# Fitting a nanobody to a bacterial toxin

How does one protein grip a surface that mixes oily side chains, exposed backbone and positive charge? Burying hydrocarbon is favorable, but a polar group stripped of water needs a new partner. Our target, a toxin from the Terrabacteria group (possibly one domain of it), poses this problem to a nanobody. All structures and outcomes here are computed predictions, not laboratory measurements.

Target: MIEIVVHEHALKHDLSSREIEYAWRNFVVQQHRASPDEDKILAIGFDQMHRPIQMVARDQGDRVLIYHAMTPPSEKVLRELGMVRR

Starting nanobody: EVQLVESGGGLVQAGGSLRLSCAASGFTVSDAWMYWYRQAPGKQRVVVASILIDGRTFYSNSVKGRFTISRDNAKNTVYLQMNSLKPEDTAVYYCARVISYTSGNAIHWGQGTQVTVSS

Folding the sequences together gives this model.
Amino acid sequence: MIEIVVHEHALKHDLSSREIEYAWRNFVVQQHRASPDEDKILAIGFDQMHRPIQMVARDQGDRVLIYHAMTPPSEKVLRELGMVRR
Amino acid sequence: EVQLVESGGGLVQAGGSLRLSCAASGFTVSDAWMYWYRQAPGKQRVVVASILIDGRTFYSNSVKGRFTISRDNAKNTVYLQMNSLKPEDTAVYYCARVISYTSGNAIHWGQGTQVTVSS
């Protein structure tokens, strides 16, 4: 039901829209960000080559617009998601 | 030496339950991202569930509400409780550990355990 749209800006880190969509559907974590960015979803998923992909999307209700993707995830994002050792 | 050994698979009727186990050695499961993947015949391996270092859990939409990932730190073991099984859950199930989140991520895989759900 929810449509996934990959924005052109998400392609700047040598990732295809196919890889990004796959990683979104094969997520490890998808989490709405804290106020005031509750409409944004921060996510980590794996692409078909098993690379962890960091993604940011805007929740638009009936669709999700992924506007940022990179691999590997940044240390800052991993800390925000609680995914690094102390 | 890191090892992951899956067990608990088998043949089960639709609507039934199974609990998969992943016994780990060479590292502490609570210090790592731990995953269950599955691979159906002729299909790509896909994530089913994950448990993070802080204990948070995440599930694919196809299993949410039916499967539960957990861990027993005393036994250094990760579990996948699978309830309300459907024929489309038939696959080889793999336990996995992510070794690195930087470039060229290495993933340790188990040998896999077959789950077959008959209608």

Numbering runs sequentially along each chain, following no antibody scheme. Every substitution is in the binder, whose variable loops are CDR1, CDR2 and CDR3. Each mutant is compared with the parent, the best design so far.

## Isoleucine 53 to leucine

Ile53 in CDR2 grazes target Arg85. Does moving its branch point matter?

Result: The mutant ranks worse, with no reliable placement on the target. So faint a contact hardly explains the loss.

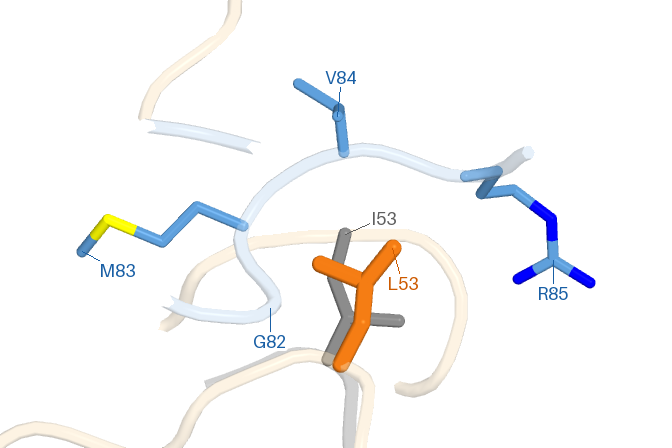
Isoleucine 53 to leucine near target Arg85, with the old side chain gray, the new orange and the target blue. Only one of the repeated predictions is pictured each time, with dashes for its possible hydrogen bonds; only those that persist from model to model count as bonds in the text.

## Aspartate 31 to glutamine, phenylalanine 58 to glutamine

Asp31 in CDR1 forms a salt bridge with target Arg85, and Phe58 in CDR2 rests on target Val29. What do two glutamines do?

Result: A weaker binder is expected, its position uncertain. Lost charge pairing, lost hydrophobic contact or both could be responsible.

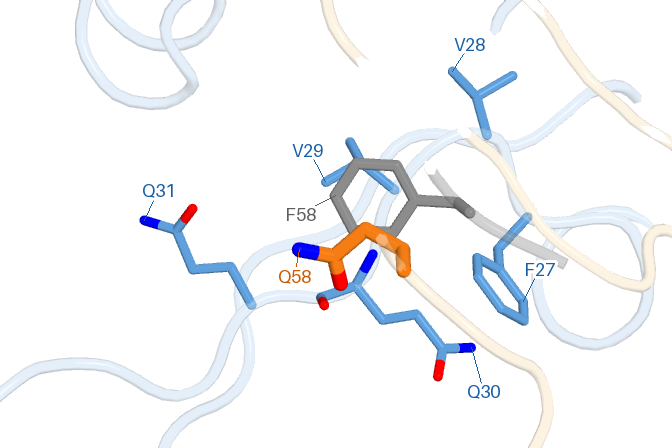
Phenylalanine 58 to glutamine beside target Phe27 through Gln31.

## Tryptophan 33 to tyrosine, aspartate 54 to threonine

Trp33 in CDR1 lies against target Met83, while Asp54 in CDR2 brushes target Gly82. How do a smaller ring and a neutral side chain fare?

Result: Together they rank worse, leaving the contacts unclear. Tyrosine may cover the methionine less fully, though neither substitution is isolated.

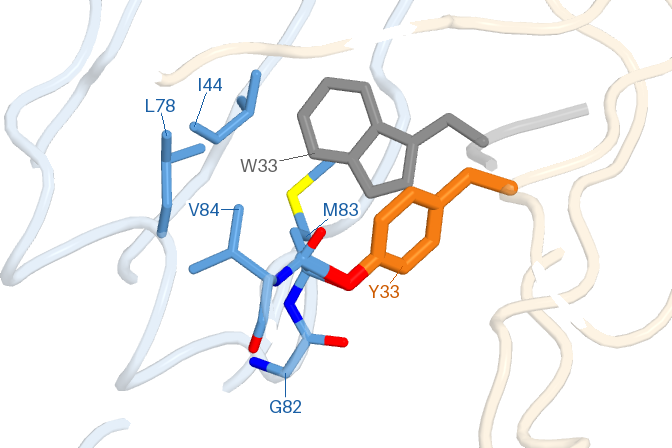
Tryptophan 33 to tyrosine near target Met83 and Val84.

## Isoleucine 53 to valine, aspartate 54 to histidine

These CDR2 residues skim target Arg85 and Gly82, respectively. What happens when both change?

Result: Predicted binding weakens, and no clear arrangement emerges. The parent's light contacts offer little explanation.

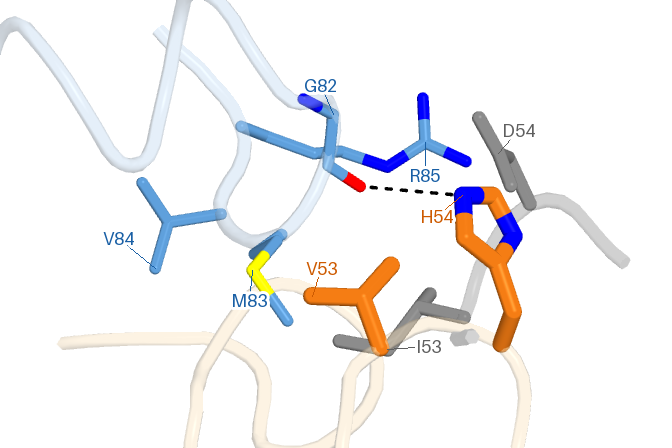
Isoleucine 53 to valine and aspartate 54 to histidine beside target Gly82 through Arg85.

## Glycine 104 to glutamine

Gly104 in CDR3 has no consistent target partner. What does adding a side chain do?

Result: The ranking is about the same, and the parent stays. Gln104 reaches target Arg51 and binder Leu52 meets target Val29, so added contacts need not mean a better design.

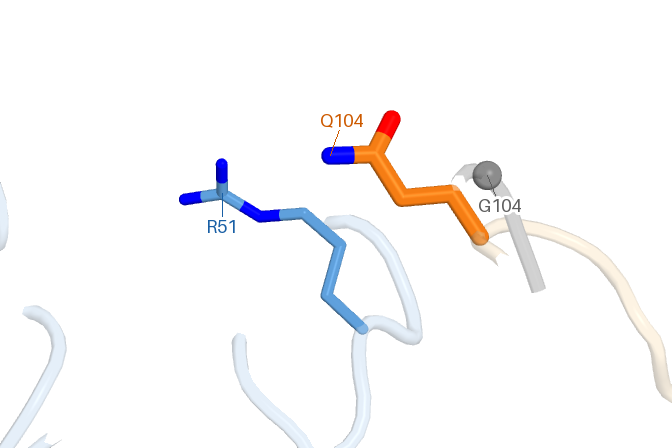
Glycine 104 to glutamine beside target Arg51.

## Arginine 56 to valine, phenylalanine 58 to isoleucine

In CDR2, Arg56 hydrogen-bonds to target Gln31 and the backbone of target Leu81, while Phe58 touches target Val29. Do branched hydrocarbons suit these positions?

Result: This mutant ranks worse and cannot be placed reliably. Valine cannot supply arginine's hydrogen bonds, a plausible cost, but losing the ring may also matter.

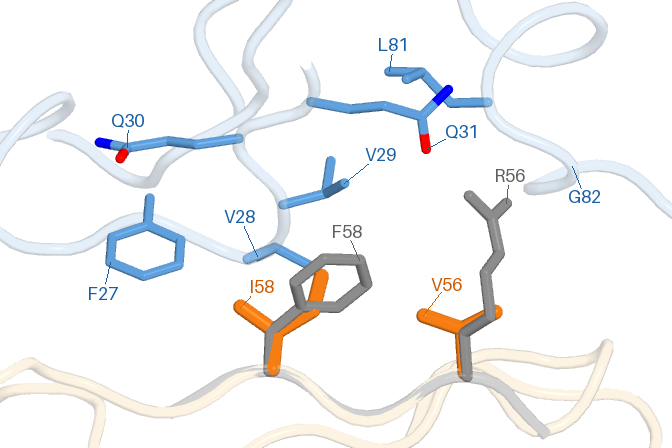
Arginine 56 to valine and phenylalanine 58 to isoleucine, overlaid on the parent's pose near target Val29, Gln31 and Leu81.

## Alanine 32 to asparagine, glycine 104 to glutamine

Neither Ala32 in CDR1 nor Gly104 steadily touches the target. What comes of two amides?

Result: The pair ranks better and becomes the parent. Asn32 hydrogen-bonds to target Arg85, and Gln104 lies against target Arg51. Since Gln104 alone makes little difference, Asn32 probably supplies the gain, at least in its company.

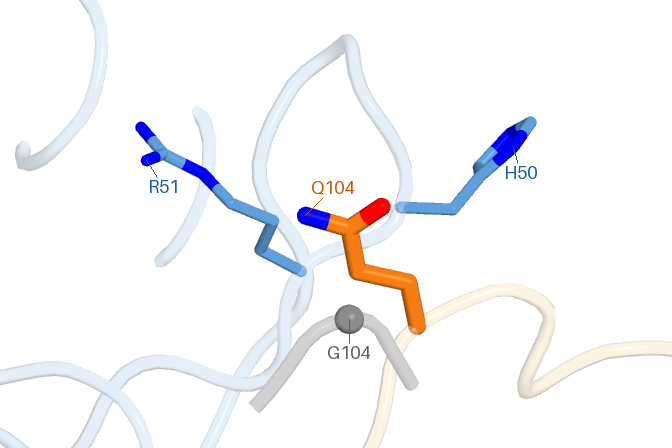
Glycine 104 to glutamine near target His50 and Arg51.

## Serine 100 to methionine

Ser100 in CDR3 also lacks a regular target contact. How does a long, nonpolar side chain fare?

Result: A far weaker binder is expected, with no dependable pose. Contacts do not explain this; perhaps methionine disturbs the loop's shape.

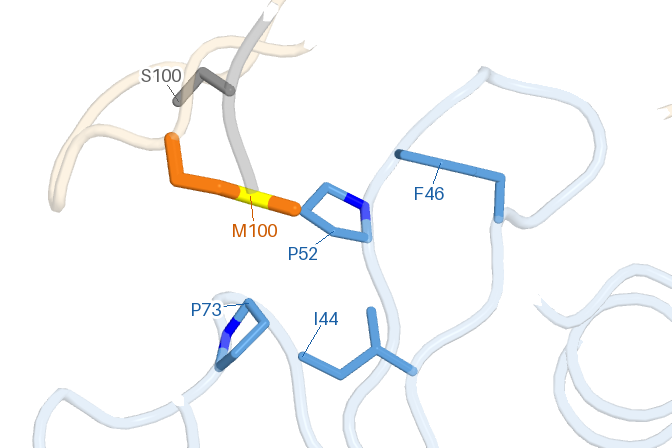
Serine 100 to methionine near target Ile44, Phe46, Pro52 and Pro73.

## Tyrosine 35 to tryptophan

Tyr35 in CDR1 sits against target Val28. What does a larger ring do?

Result: It ranks worse. The new geometry is uncertain, but tryptophan may crowd the space beside the valine.

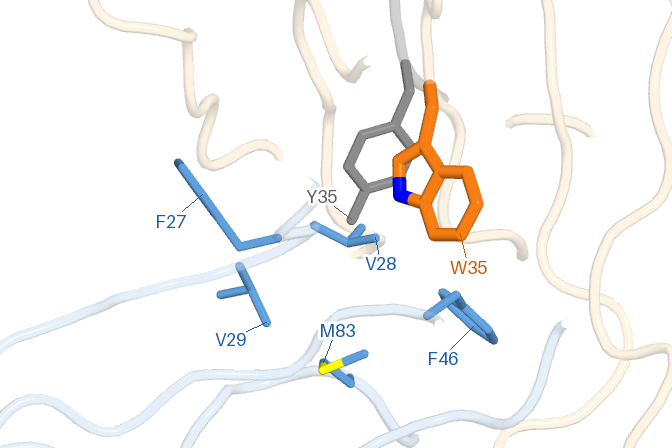
Tyrosine 35 to tryptophan near target Val28 and Phe46.

## Tyrosine 35 to threonine, tyrosine 101 to glutamine

Tyr35 touches target Val28, and Tyr101 in CDR3 nestles among target Val28, Ile44, Phe46, Leu78 and Met83. What if both rings give way to polar side chains?

Result: Expected binding is weaker, and the placement is unresolved. Glutamine seems poorly suited to that hydrophobic patch, although threonine may share the blame.

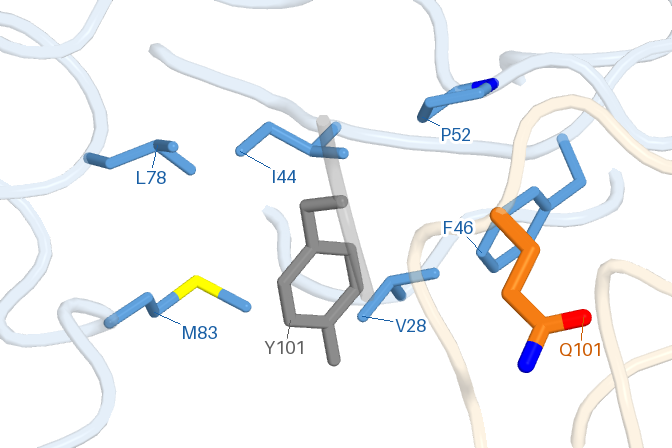
Tyrosine 101 to glutamine, overlaid on the parent's pose among target Val28, Phe46 and Leu78.

## Tyrosine 101 to glutamate

Now only Tyr101 changes, within the same patch. How is a carboxylate received?

Result: The mutant ranks far worse, without a convincing pose. Burying a charge among nonpolar groups, while giving up a ring, is probably costly.

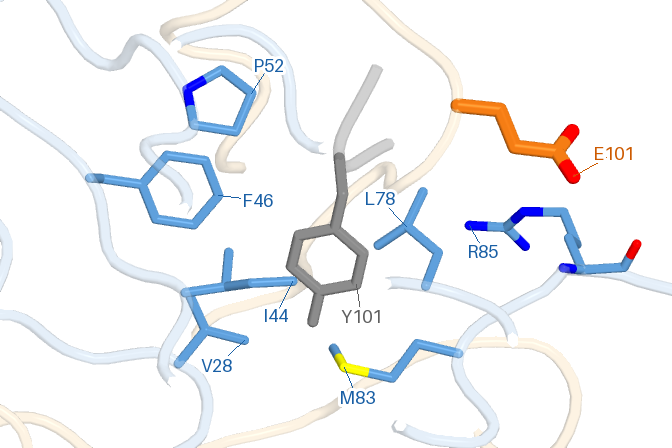
Tyrosine 101 to glutamate, overlaid on the parent's pose among target Phe46, Leu78 and Met83.

## Threonine 102 to serine

Thr102 in CDR3 lightly touches target Pro72 and Leu78. Does its methyl group matter?

Result: The ranking is essentially unchanged, so threonine stays. Serine brushes the same residues plus target Pro73, suggesting that the methyl contributes little.

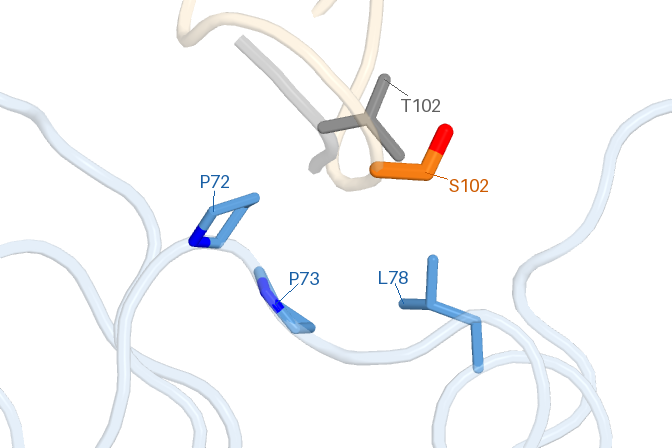
Threonine 102 to serine near target Pro72, Pro73 and Leu78.

## Tyrosine 35 to histidine

Return to Tyr35, against target Val28. What does a smaller ring do?

Result: A stronger binder is expected, and it becomes the parent. His35 keeps the valine contact, binder Trp33 gains target Val84, and binder Tyr37 gains target Phe46. A compact ring may let its neighbors settle closer, consistent with tryptophan's poorer showing.

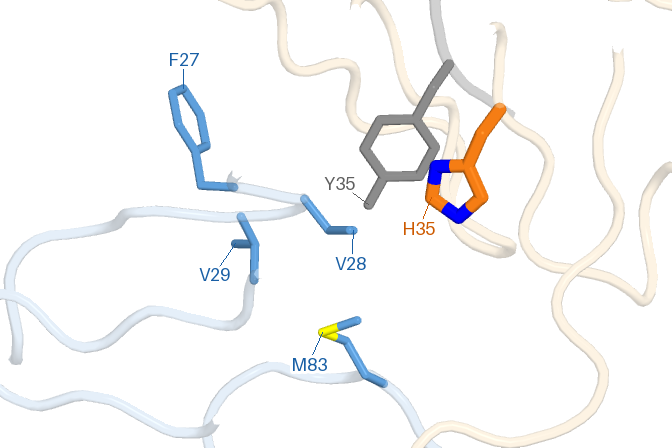
Tyrosine 35 to histidine near target Val28 and Met83.

## Tryptophan 33 to leucine, tyrosine 101 to phenylalanine

Trp33 now spans target Met83, Val84 and Arg85, while Tyr101 contacts target Val28, Phe46, Pro52, Leu78 and Met83. What follows from trimming both?

Result: The combination ranks far worse, its contacts undefined. Losing the broad indole is the larger chemical change, but this mutant cannot separate the two effects.

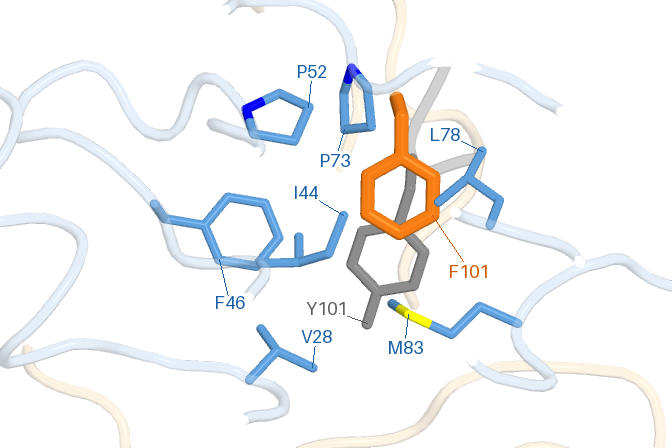
Tyrosine 101 to phenylalanine among target Val28, Phe46 and Leu78.

## Aspartate 31 to glutamine, asparagine 32 to leucine

Both residues hydrogen-bond to target Arg85, Asp31 through its backbone. How does a less polar pair fare?

Result: Far weaker binding is predicted, with no trustworthy placement. Leucine's side chain cannot hydrogen-bond and glutamine lacks the negative charge, so the arginine may be poorly partnered.

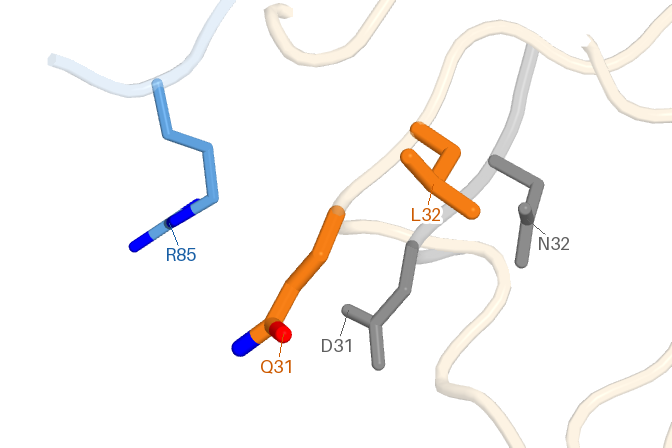
Aspartate 31 to glutamine and asparagine 32 to leucine beside target Arg85.

## Tyrosine 101 to phenylalanine, serine 103 to valine

Tyr101 occupies the hydrophobic patch, and Ser103 in CDR3 grazes target Pro72. What happens without their hydroxyls?

Result: This mutant ranks better and becomes the parent. Phe101 contacts target Val28, Ile44, Phe46, Leu78 and Met83, while Val103 skims target Pro52. Binder Val47, Leu52 and Ile53 gain packing against target Val28, Val29 and Arg85, respectively, though binder Tyr37 loses target Phe46. Nonpolar groups may be easier to bury here, but neither substitution earns sole credit.

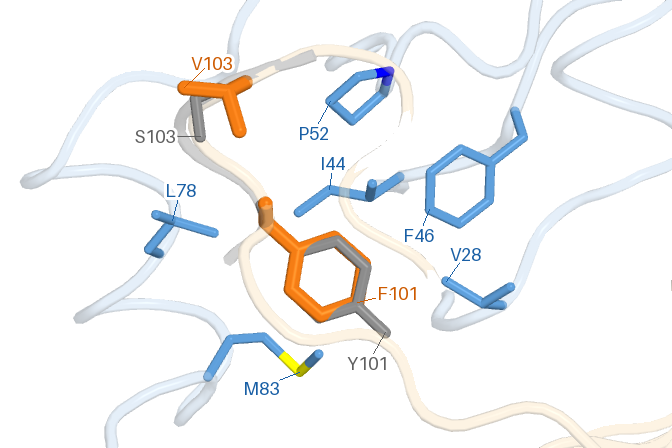
Tyrosine 101 to phenylalanine and serine 103 to valine near target Phe46, Pro52 and Leu78.

## Tryptophan 33 to leucine, glutamine 104 to proline

Trp33 covers target Met83 through Arg85. Gln104 lies along target Arg51 and hydrogen-bonds to the backbone of target Met49. What do leucine and proline bring?

Result: The design ranks far worse and has no settled pose. Both mutants carrying Leu33 fall steeply, casting suspicion on it, though proline also removes a hydrogen bond and constrains the loop.

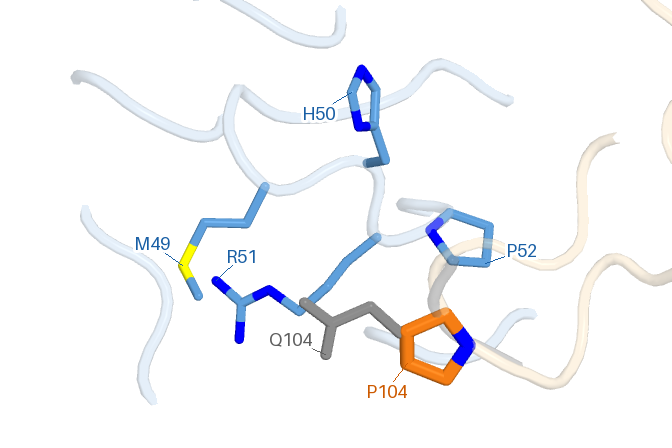
Glutamine 104 to proline beside target Met49 through Pro52.

## Asparagine 105 to serine, isoleucine 107 to asparagine

In CDR3, Asn105 hydrogen-bonds backbone to backbone with target His50, and Ile107 leans on target Phe46 and His50. How do these polar replacements fare?

Result: Expect a far weaker binder, of uncertain orientation. Serine could in principle keep the backbone bond, so lost isoleucine packing is the likelier, though unproven, cause.

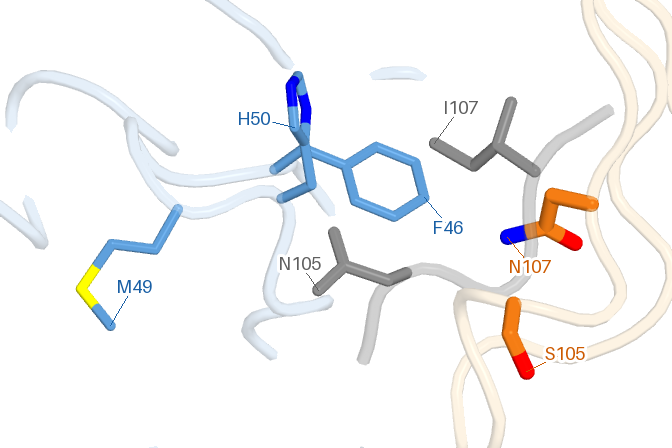
Asparagine 105 to serine and isoleucine 107 to asparagine, overlaid on the parent's pose near target Phe46, Met49 and His50.

## What does this target want?

The best design carries Asn32, His35, Phe101, Val103 and Gln104. It ranks far better than the start, and its interface is predicted with moderate confidence.

Final nanobody: EVQLVESGGGLVQAGGSLRLSCAASGFTVSDNWMHWYRQAPGKQRVVVASILIDGRTFYSNSVKGRFTISRDNAKNTVYLQMNSLKPEDTAVYYCARVISFTVQNAIHWGQGTQVTVSS

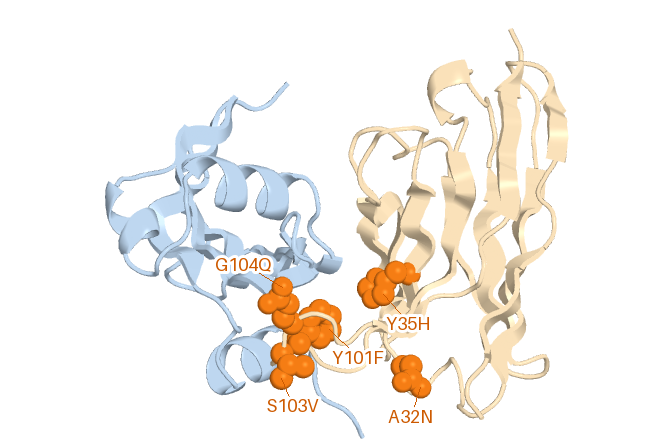
The final complex, with the target pale blue, the binder pale orange and side chains differing from the start as orange spheres.

The predictions favor an uncharged aromatic ring at binder position 101, against target Val28, Ile44, Phe46, Leu78 and Met83. Around it they favor a compact ring at 35 and, on evidence from paired substitutions, tryptophan at 33, phenylalanine at 58 and a hydrophobic side chain at 107.

They also favor partners for polar groups: binder Asp31 and Asn32 for target Arg85, and binder Arg56 for target Gln31 and the Leu81 backbone. Binder position 102 tolerates serine or threonine, and 104 glycine or glutamine.

They disfavor glutamate at 101, methionine at 100, extra bulk at 35 and leucine at 53. Even a residue that scarcely meets the target may not be free to change.